Editing a nanobody against a helix-destabilizing protein

The target is a helix-destabilizing protein from Gammaproteobacteria, or possibly one domain of it. Its binding site lies mostly on strands and adjoining loops, where hydrophobic side chains sit among polar and charged ones. The binder is a 125-residue nanobody, with three binding loops called CDR1, CDR2 and CDR3. All structures and outcomes here are computed predictions, not measurements.

Target sequence: MIRALVTGTLHNDPQARTSQNGKPFTTGKLKADATENGIVWVSLIGFQETGERLAALKAGQAISISGRAKLTAWLDKAGDPQAGLDVVIDELVTLRPKPKPKTEPAQAGFDDELTI

Starting binder: EVQLVESGGGLVQPGGSLRLSCAASRFTENIILMYWVRQAPGKGLEWVSEINVSNGKTKYPDSVKGRFTISRDNAKNTLYLQMNSLRPEDTAVYYCAAFGLGPGGYGFSGLREYRGQGTLVTVSS

Here is the predicted structure of the unmutated complex.
């Protein structure tokens, strides 16, 4: 069994769903920035309380999730192999939105002072 | 493919107890959630208990909370439902069910839902 901890942003609004057996569950998609490896797409499934918490969230929210993971692979439109994760969430934490970057000039007062 | 086989149903008097078993008889490594649903005569399916295989957390609807207990033997891949203080309205066919990730593409295309053949529980004087 593989378990993963992933931080990212919700790509779209999570969707509350009902299975053929009448079992409620929630699906979502998480965009994780793997830095030099680009974007990793993470498909989310939540049951029970974590499913309800996921369903209350919106696209663009930053979250951290953990759970049982499965590696997935597919070919994109260009025929190139891609990889992702399917995660069954057992823990979910909402994160504060990152502060937007301020454009702060490098010439601010810090450069004008010299200390010995 | 996962196969689920229920057993332990039968006739019981009100106030009695039964223990249902569900054996997963094939390939179970991708099971993520196991649960029991029931279908009373002329009614739709109603879930009555569930267990998350990854963390062991259980959940029950109010109609059975405190009377029913779901458990799992991880070594045998067997699911149990202990039913106590049974009432006539608990009469139903009880199905073992599961969510799993089968082979397939990415995302939810590999999500599979399984259900057994059911076992009849009759609660009557």

Numbering runs sequentially along each chain and follows no antibody scheme. In the starting model, CDR1 lies against target Phe47, CDR2 meets target Gln48, and CDR3 stretches from target Asn21 across Ile45 to Trp74. Each variant is made from and compared with the baseline, the best design so far.

Problem: Does editing isoleucine 32 to leucine and asparagine 55 to serine make the binder–target association less stable?

Solution: No, predicted stability is about the same, and the baseline stays. In CDR1, Leu32 rests against target Phe47 and Val88 just as isoleucine does, suggesting that this hydrophobic patch accepts either shape. In CDR2, position 55 only grazes target Asp90 with either side chain.

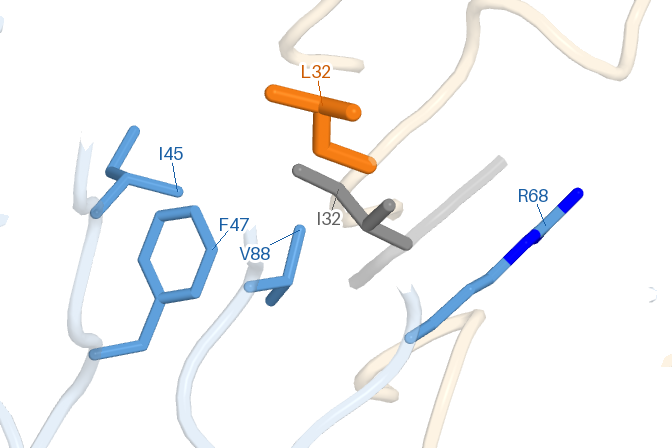
Isoleucine 32 to leucine, with the old side chain gray, the new one orange, and target Ile45, Phe47, Arg68 and Val88 blue. Dashes in these pictures mark polar contacts in a single prediction; the text follows the consensus of the predictions, so the two can differ.

Problem: What does editing glutamate 113 to aspartate do to the interaction with the target?

Solution: It loosens the predicted interaction and is dropped. Glu113 in CDR3 hydrogen-bonds to target Ser19 and Asn21 and to the backbone of Gln20 and Asn21. Aspartate keeps the charge but is one carbon shorter, so it may not reach these partners. The variant cannot be placed reliably enough to check.

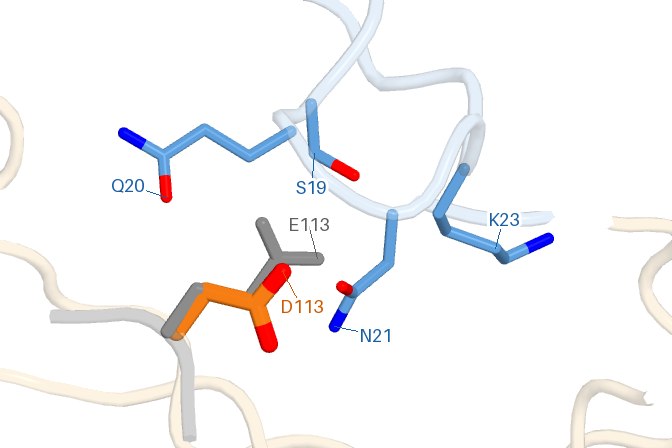
Glutamate 113 to aspartate, laid onto the earlier pose, near target Ser19, Gln20 and Asn21.

Problem: Is the variant with asparagine 30 to isoleucine and serine 54 to lysine better, worse or the same as the baseline?

Solution: Worse, by prediction, so neither edit is kept. Asn30 in CDR1 brushes target Arg68, and Ser54 in CDR2 brushes target Arg3 and Arg68. Those arginines could repel a lysine, but the variant's pose is uncertain and the two effects cannot be separated.

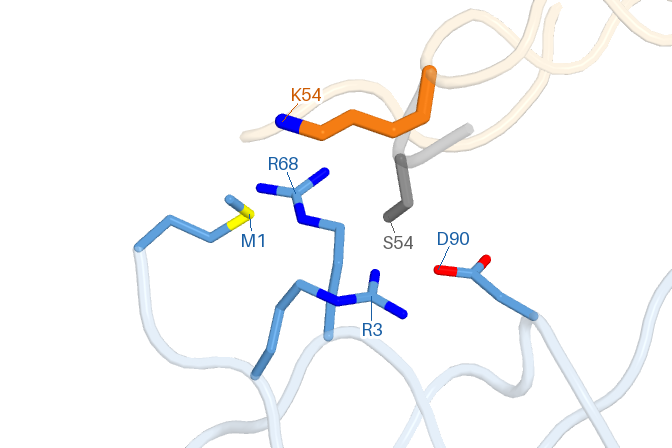
Serine 54 to lysine, with target Met1, Arg3, Arg68 and Asp90.

Problem: In what direction, if any, would editing threonine 58 to glutamine move binding?

Solution: Predicted binding stays put, as does the baseline. Thr58 in CDR2 hardly reaches target Gln48, and the longer glutamine finds no lasting partner, so this side chain seems to contribute little.

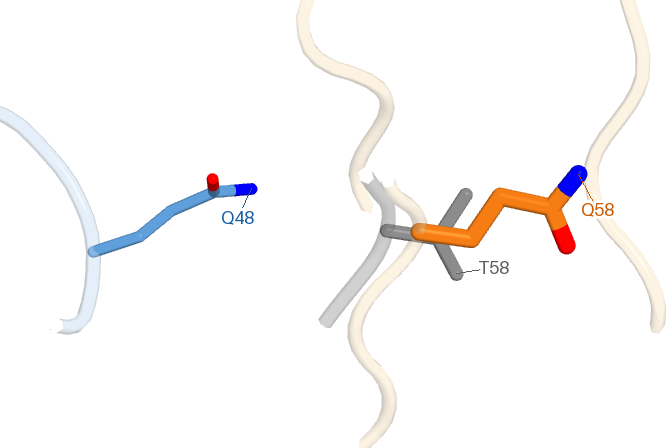
Threonine 58 to glutamine, beside target Gln48.

Problem: Would editing leucine 101 to isoleucine help or hurt the interaction?

Solution: Neither, really, in the prediction, and the baseline stands. Both side chains merely skim target Lys70 from CDR3, and neither offers that charged residue a polar partner. Elsewhere, binder Tyr106 loses its packing against target Trp74 at no evident cost.

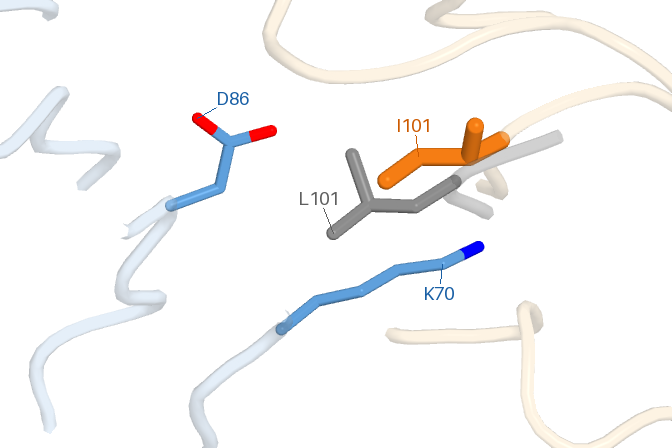
Leucine 101 to isoleucine, near target Lys70 and Asp86.

Problem: Does editing tyrosine 35 to glutamine and tyrosine 106 to leucine hurt binding?

Solution: Yes, it hurts predicted binding, and both edits are dropped. Tyr35 in CDR1 hydrogen-bonds to target Asn21 and lies against Asn21 and Lys23, while Tyr106 in CDR3 leans on target Trp74. Losing either ring could matter, and the variant has no dependable pose to show which.

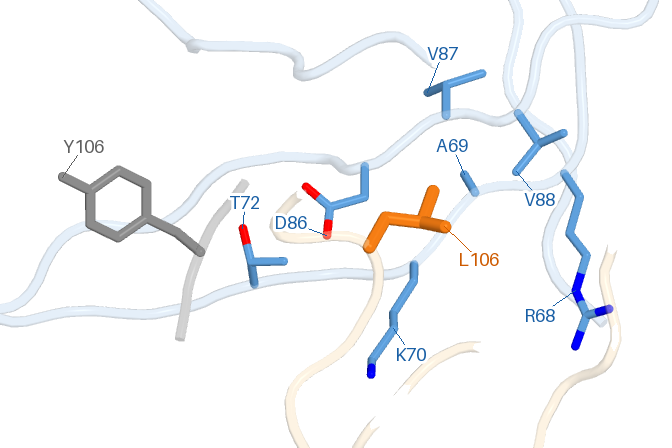
Tyrosine 106 to leucine, laid onto the earlier pose, near target Lys70, Thr72 and Asp86.

Problem: Does editing tyrosine 106 to alanine make the association less stable?

Solution: No, computed stability is about the same, and the baseline stays. Ala106 still touches target Trp74 and also meets Thr72, although binder Glu113 loses its hydrogen bond to the backbone of target Asn21. The ring at 106 looks dispensable, which points to the loss of Tyr35 in the previous variant without proving it the cause.

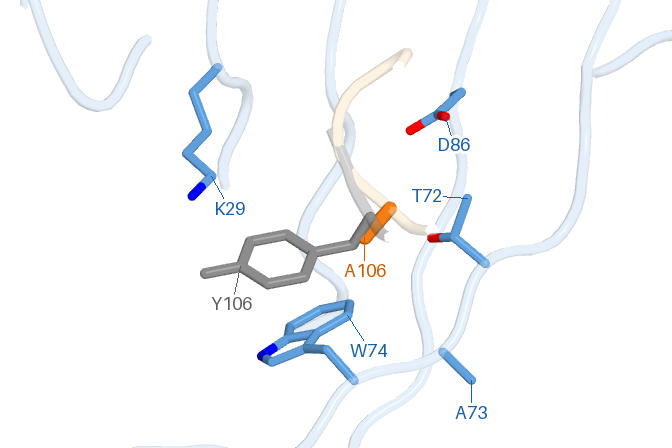
Tyrosine 106 to alanine, near target Lys29, Thr72 and Trp74.

Problem: What does editing tyrosine 35 to glutamate and glutamate 50 to serine do to the interaction?

Solution: It greatly loosens the modelled interaction, so the pair is discarded. Glu50 in CDR2 forms a salt bridge with target Lys23 and a hydrogen bond with Gln48. Removing both that charge and the Tyr35 ring plausibly strips target Lys23 of two partners, though the variant's placement is unreliable.

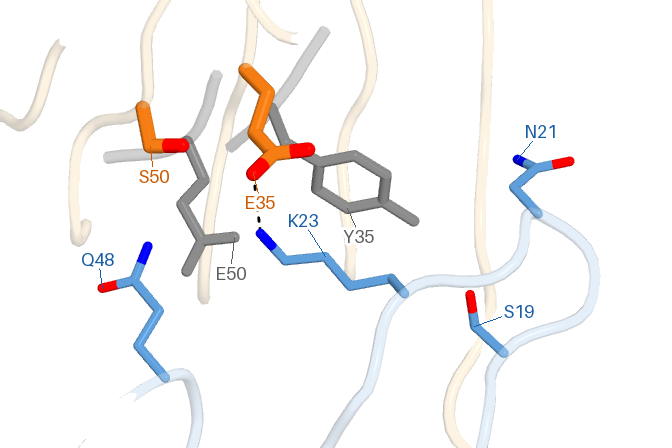
Tyrosine 35 to glutamate and glutamate 50 to serine, with target Asn21, Lys23 and Gln48.

Problem: Is the tyrosine 114 to asparagine variant better, worse or the same as the baseline?

Solution: Far worse in the prediction, and it is not kept. Tyr114 in CDR3 makes only glancing contact with target Asn21, and the variant settles into no trustworthy pose. The contacts do not explain so large a loss. Perhaps the ring supports the shape of the loop.

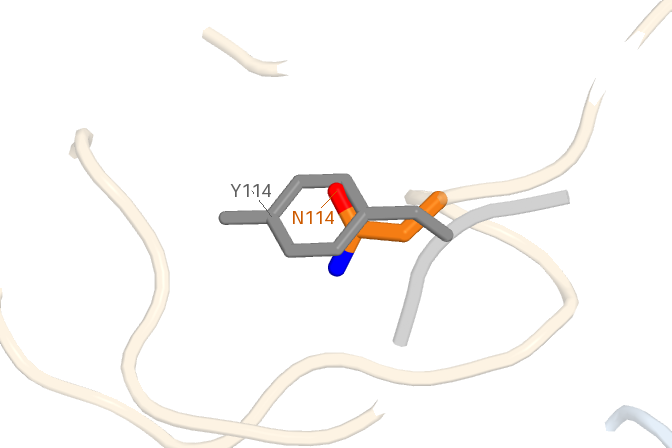
Tyrosine 114 to asparagine, laid onto the earlier pose, with no target residue close enough to draw.

Problem: In what direction, if any, would editing asparagine 30 to glutamate move binding?

Solution: Predicted binding moves upward, and this variant becomes the baseline. Where Asn30 only brushes target Arg68, Glu30 packs against it and forms a salt bridge. The added reach and negative charge probably account for the gain, which comes even though binder Leu111 eases away from target Ile45.

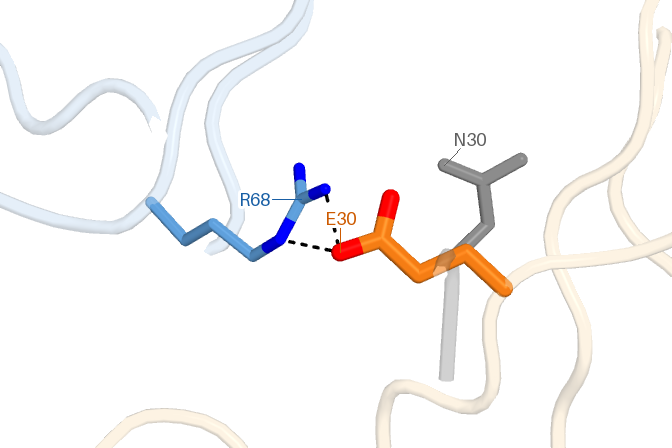
Asparagine 30 to glutamate, beside target Arg68.

Problem: Would editing leucine 101 to glutamate help or hurt the interaction?

Solution: Neither, as modelled, so leucine stays. In this baseline Leu101 rests on target Lys70. Glu101 keeps that contact and adds a salt bridge to target Arg68, but also sits near the negative target Asp86. Attraction and repulsion may cancel.

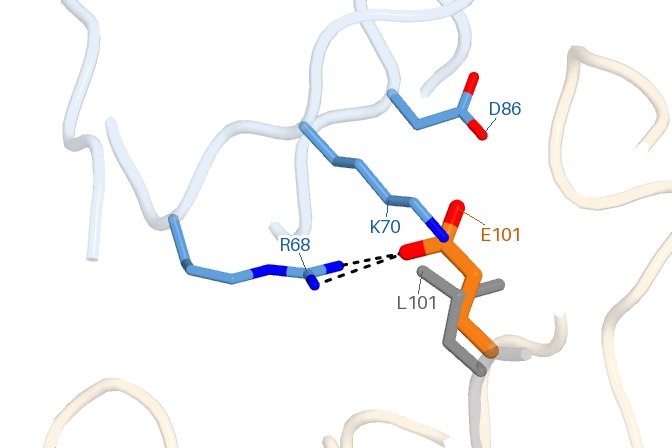
Leucine 101 to glutamate, among target Arg68, Lys70 and Asp86.

Problem: Does editing leucine 111 to aspartate hurt binding?

Solution: Yes, it is predicted to hurt, and it is dropped. Leu111 in CDR3 lightly touches target Ile45, whereas aspartate holds no steady contact. Binder Phe99 trades target Ser19 and Lys23 for Ile45, and binder Lys59 loses a salt bridge to target Glu52. A charge beside this hydrophobic patch may unsettle the surrounding packing.

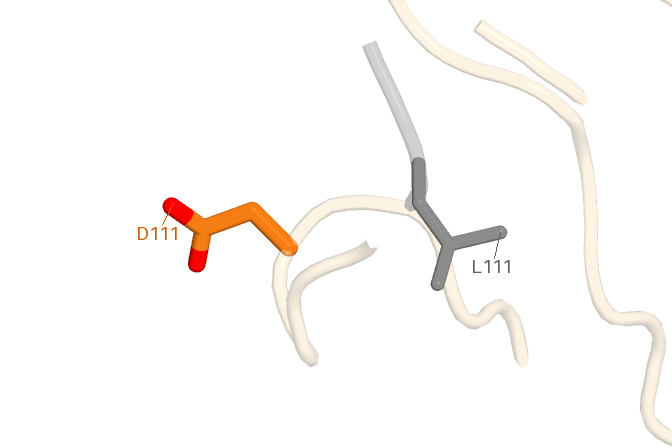
Leucine 111 to aspartate, with the old binder laid onto the new pose and no target residue close enough to draw.

Problem: Does editing asparagine 52 to isoleucine make the association less stable?

Solution: No, the predicted association becomes far more stable, and Ile52 joins Glu30 in the baseline. Asn52 in CDR2 scarcely meets target Gln48, but isoleucine packs against both Phe47 and Gln48. Binder Ile32 also gains contact with target Ile45. The branched, nonpolar side chain probably extends the hydrophobic cluster that binder Ile32, Leu33 and Phe99 form around target Phe47.

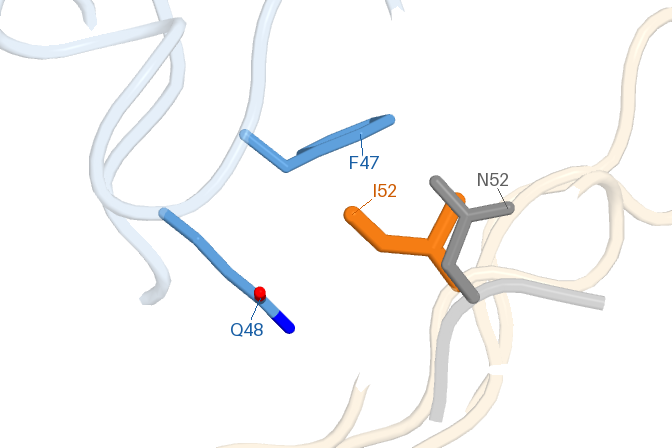
Asparagine 52 to isoleucine, with target Phe47 and Gln48.

Problem: What does editing phenylalanine 99 to lysine and leucine 111 to serine do to the interaction?

Solution: It loosens the computed interaction, and the baseline stands. Phe99 in CDR3 covers target Ser19, Lys23, Phe25 and Phe47. Lysine keeps the two aromatic partners and adds Ile45, but loses the others. Leu111, which in this baseline lies on target Phe25 and Ile45, gives way to a serine with no lasting contact. Binder Glu113 also loses some hydrogen bonds. Both edits put polar groups by a hydrophobic surface, so either may contribute.

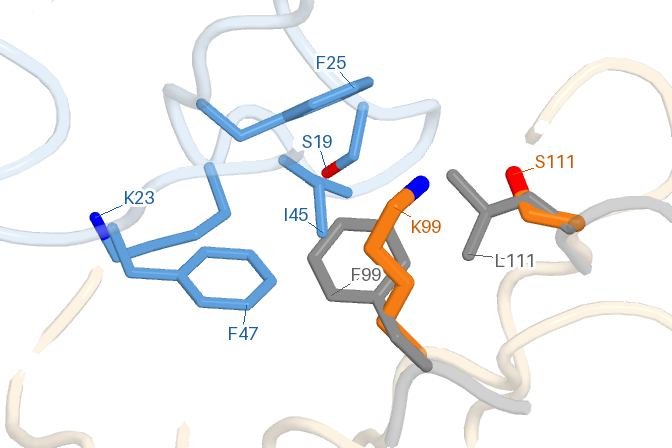
Phenylalanine 99 to lysine and leucine 111 to serine, near target Phe25, Ile45 and Phe47.

Problem: Is the variant with tyrosine 35 to leucine and leucine 111 to serine better, worse or the same as the baseline?

Solution: Worse, as computed, and it is set aside. Leu35 has no hydroxyl to offer target Asn21 and only grazes it, while Ser111 again leaves target Phe25 and Ile45. Binder Phe99 also slips off target Ser19 and Lys23. Lost packing is a likely cause, but neither edit is tested alone.

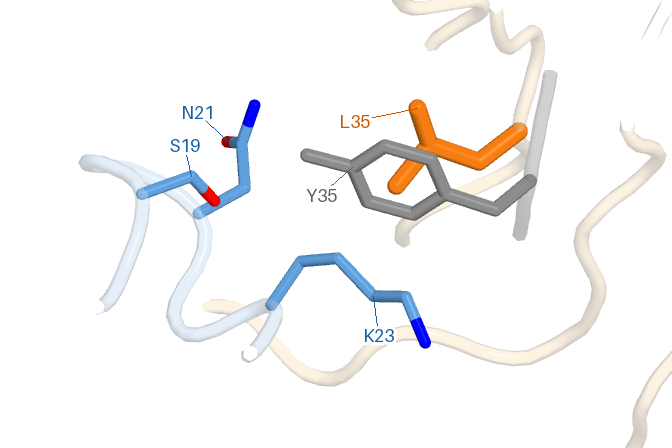
Tyrosine 35 to leucine, with target Ser19, Asn21 and Lys23.

Problem: In what direction, if any, would editing glutamate 30 to proline and tyrosine 35 to glutamate move binding?

Solution: Predicted binding moves sharply downward, so neither edit is kept. Pro30 gives up the salt bridge to target Arg68. Glu35 still hydrogen-bonds to target Asn21 but lacks the ring's packing, and binder Leu33 and Phe99 lose contact with target Lys23. The hydrogen bond may be only part of what Tyr35 supplies, though the proline could also explain the loss.

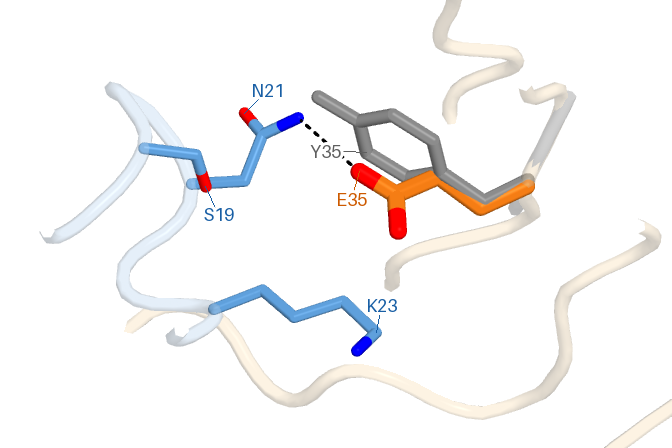
Tyrosine 35 to glutamate, with target Ser19, Asn21 and Lys23.

Problem: Would editing leucine 101 to glutamine and tyrosine 106 to histidine help or hurt the interaction?

Solution: It is predicted to help, and both edits enter the baseline. Leu101 just skims target Lys70, whereas Gln101 hydrogen-bonds to target Arg68 and Asp86. A neutral amide can both accept and donate hydrogen bonds, which may suit these opposite charges better than glutamate does. Tyr106 in the outgoing baseline hydrogen-bonds to target Lys29 and lies against Lys29, Trp41 and Trp74, of which His106 keeps only Trp74. Elsewhere, binder Lys57 regains a salt bridge to target Glu91. The credit belongs to the pair, since neither edit is isolated.

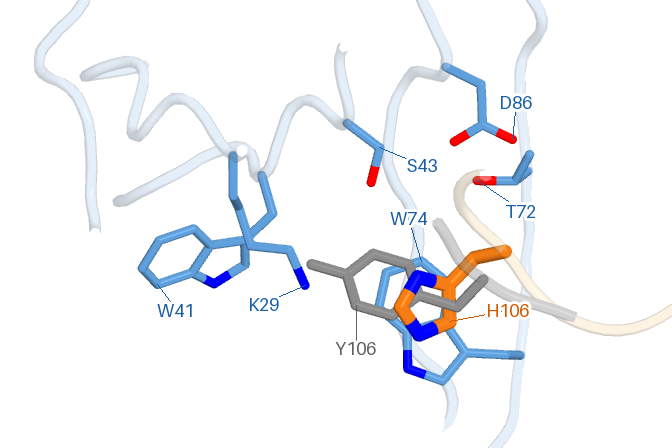
Tyrosine 106 to histidine, near target Lys29, Trp41 and Trp74.

Problem: Does editing proline 103 to isoleucine and serine 109 to aspartate hurt binding?

Solution: No, predicted binding is essentially unchanged, and the baseline stays. Neither original CDR3 residue has a steady hold on the target. Ile103 just reaches target Lys70 and Asp109 finds no partner, so both positions appear peripheral.

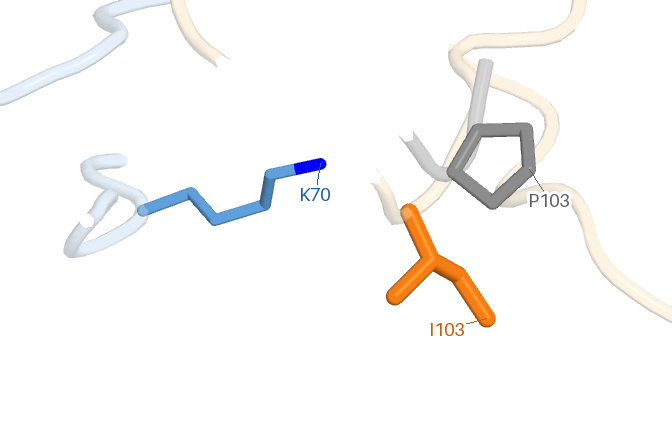
Proline 103 to isoleucine, beside target Lys70.

The best design overall carries asparagine 30 to glutamate, asparagine 52 to isoleucine, leucine 101 to glutamine and tyrosine 106 to histidine. It is predicted to bind far better than the starting design, and its interface is modelled with confidence.

Final binder: EVQLVESGGGLVQPGGSLRLSCAASRFTEEIILMYWVRQAPGKGLEWVSEIIVSNGKTKYPDSVKGRFTISRDNAKNTLYLQMNSLRPEDTAVYYCAAFGQGPGGHGFSGLREYRGQGTLVTVSS

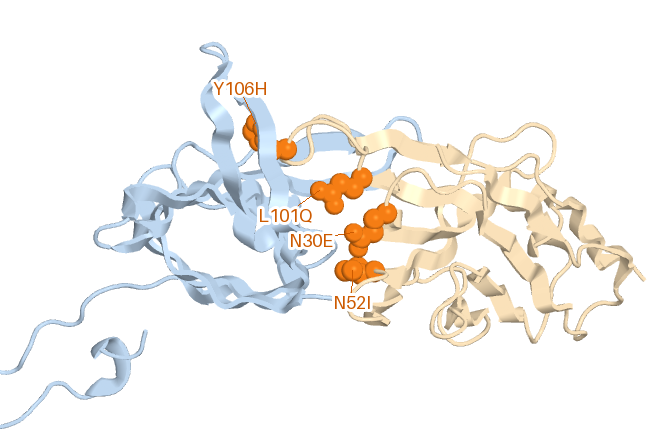
The whole final complex, with the target pale blue, the binder pale orange and the side chains that differ from the start as orange spheres.

The predictions favor a binder that covers the target's hydrophobic patch of Phe25, Ile45, Phe47 and Val88 with nonpolar side chains. Binder Ile32, Leu33, Ile52, Phe99, Phe108 and Leu111 provide that cover. Isoleucine at 52 brings the largest predicted gain, and leucine appears acceptable at 32.

Around the patch, they favor polar groups of matching length and charge. Binder Glu30 pairs with target Arg68, binder Glu50 with target Lys23, and binder Glu113 with the target stretch from Ser19 to Asn21, where binder Tyr35 adds both a ring and a hydroxyl. A neutral glutamine at 101, between target Arg68 and Asp86, is favored together with histidine at 106. Binder positions 58, 103 and 109 tolerate the edits tried.

The predictions disfavor shortening binder Glu113, putting aspartate at 111, and replacing Tyr114 with asparagine, even though that tyrosine hardly meets the target. Replacing Tyr35, or putting lysine at 54 or 99 or serine at 111, also looks best avoided, although that evidence comes only from paired edits.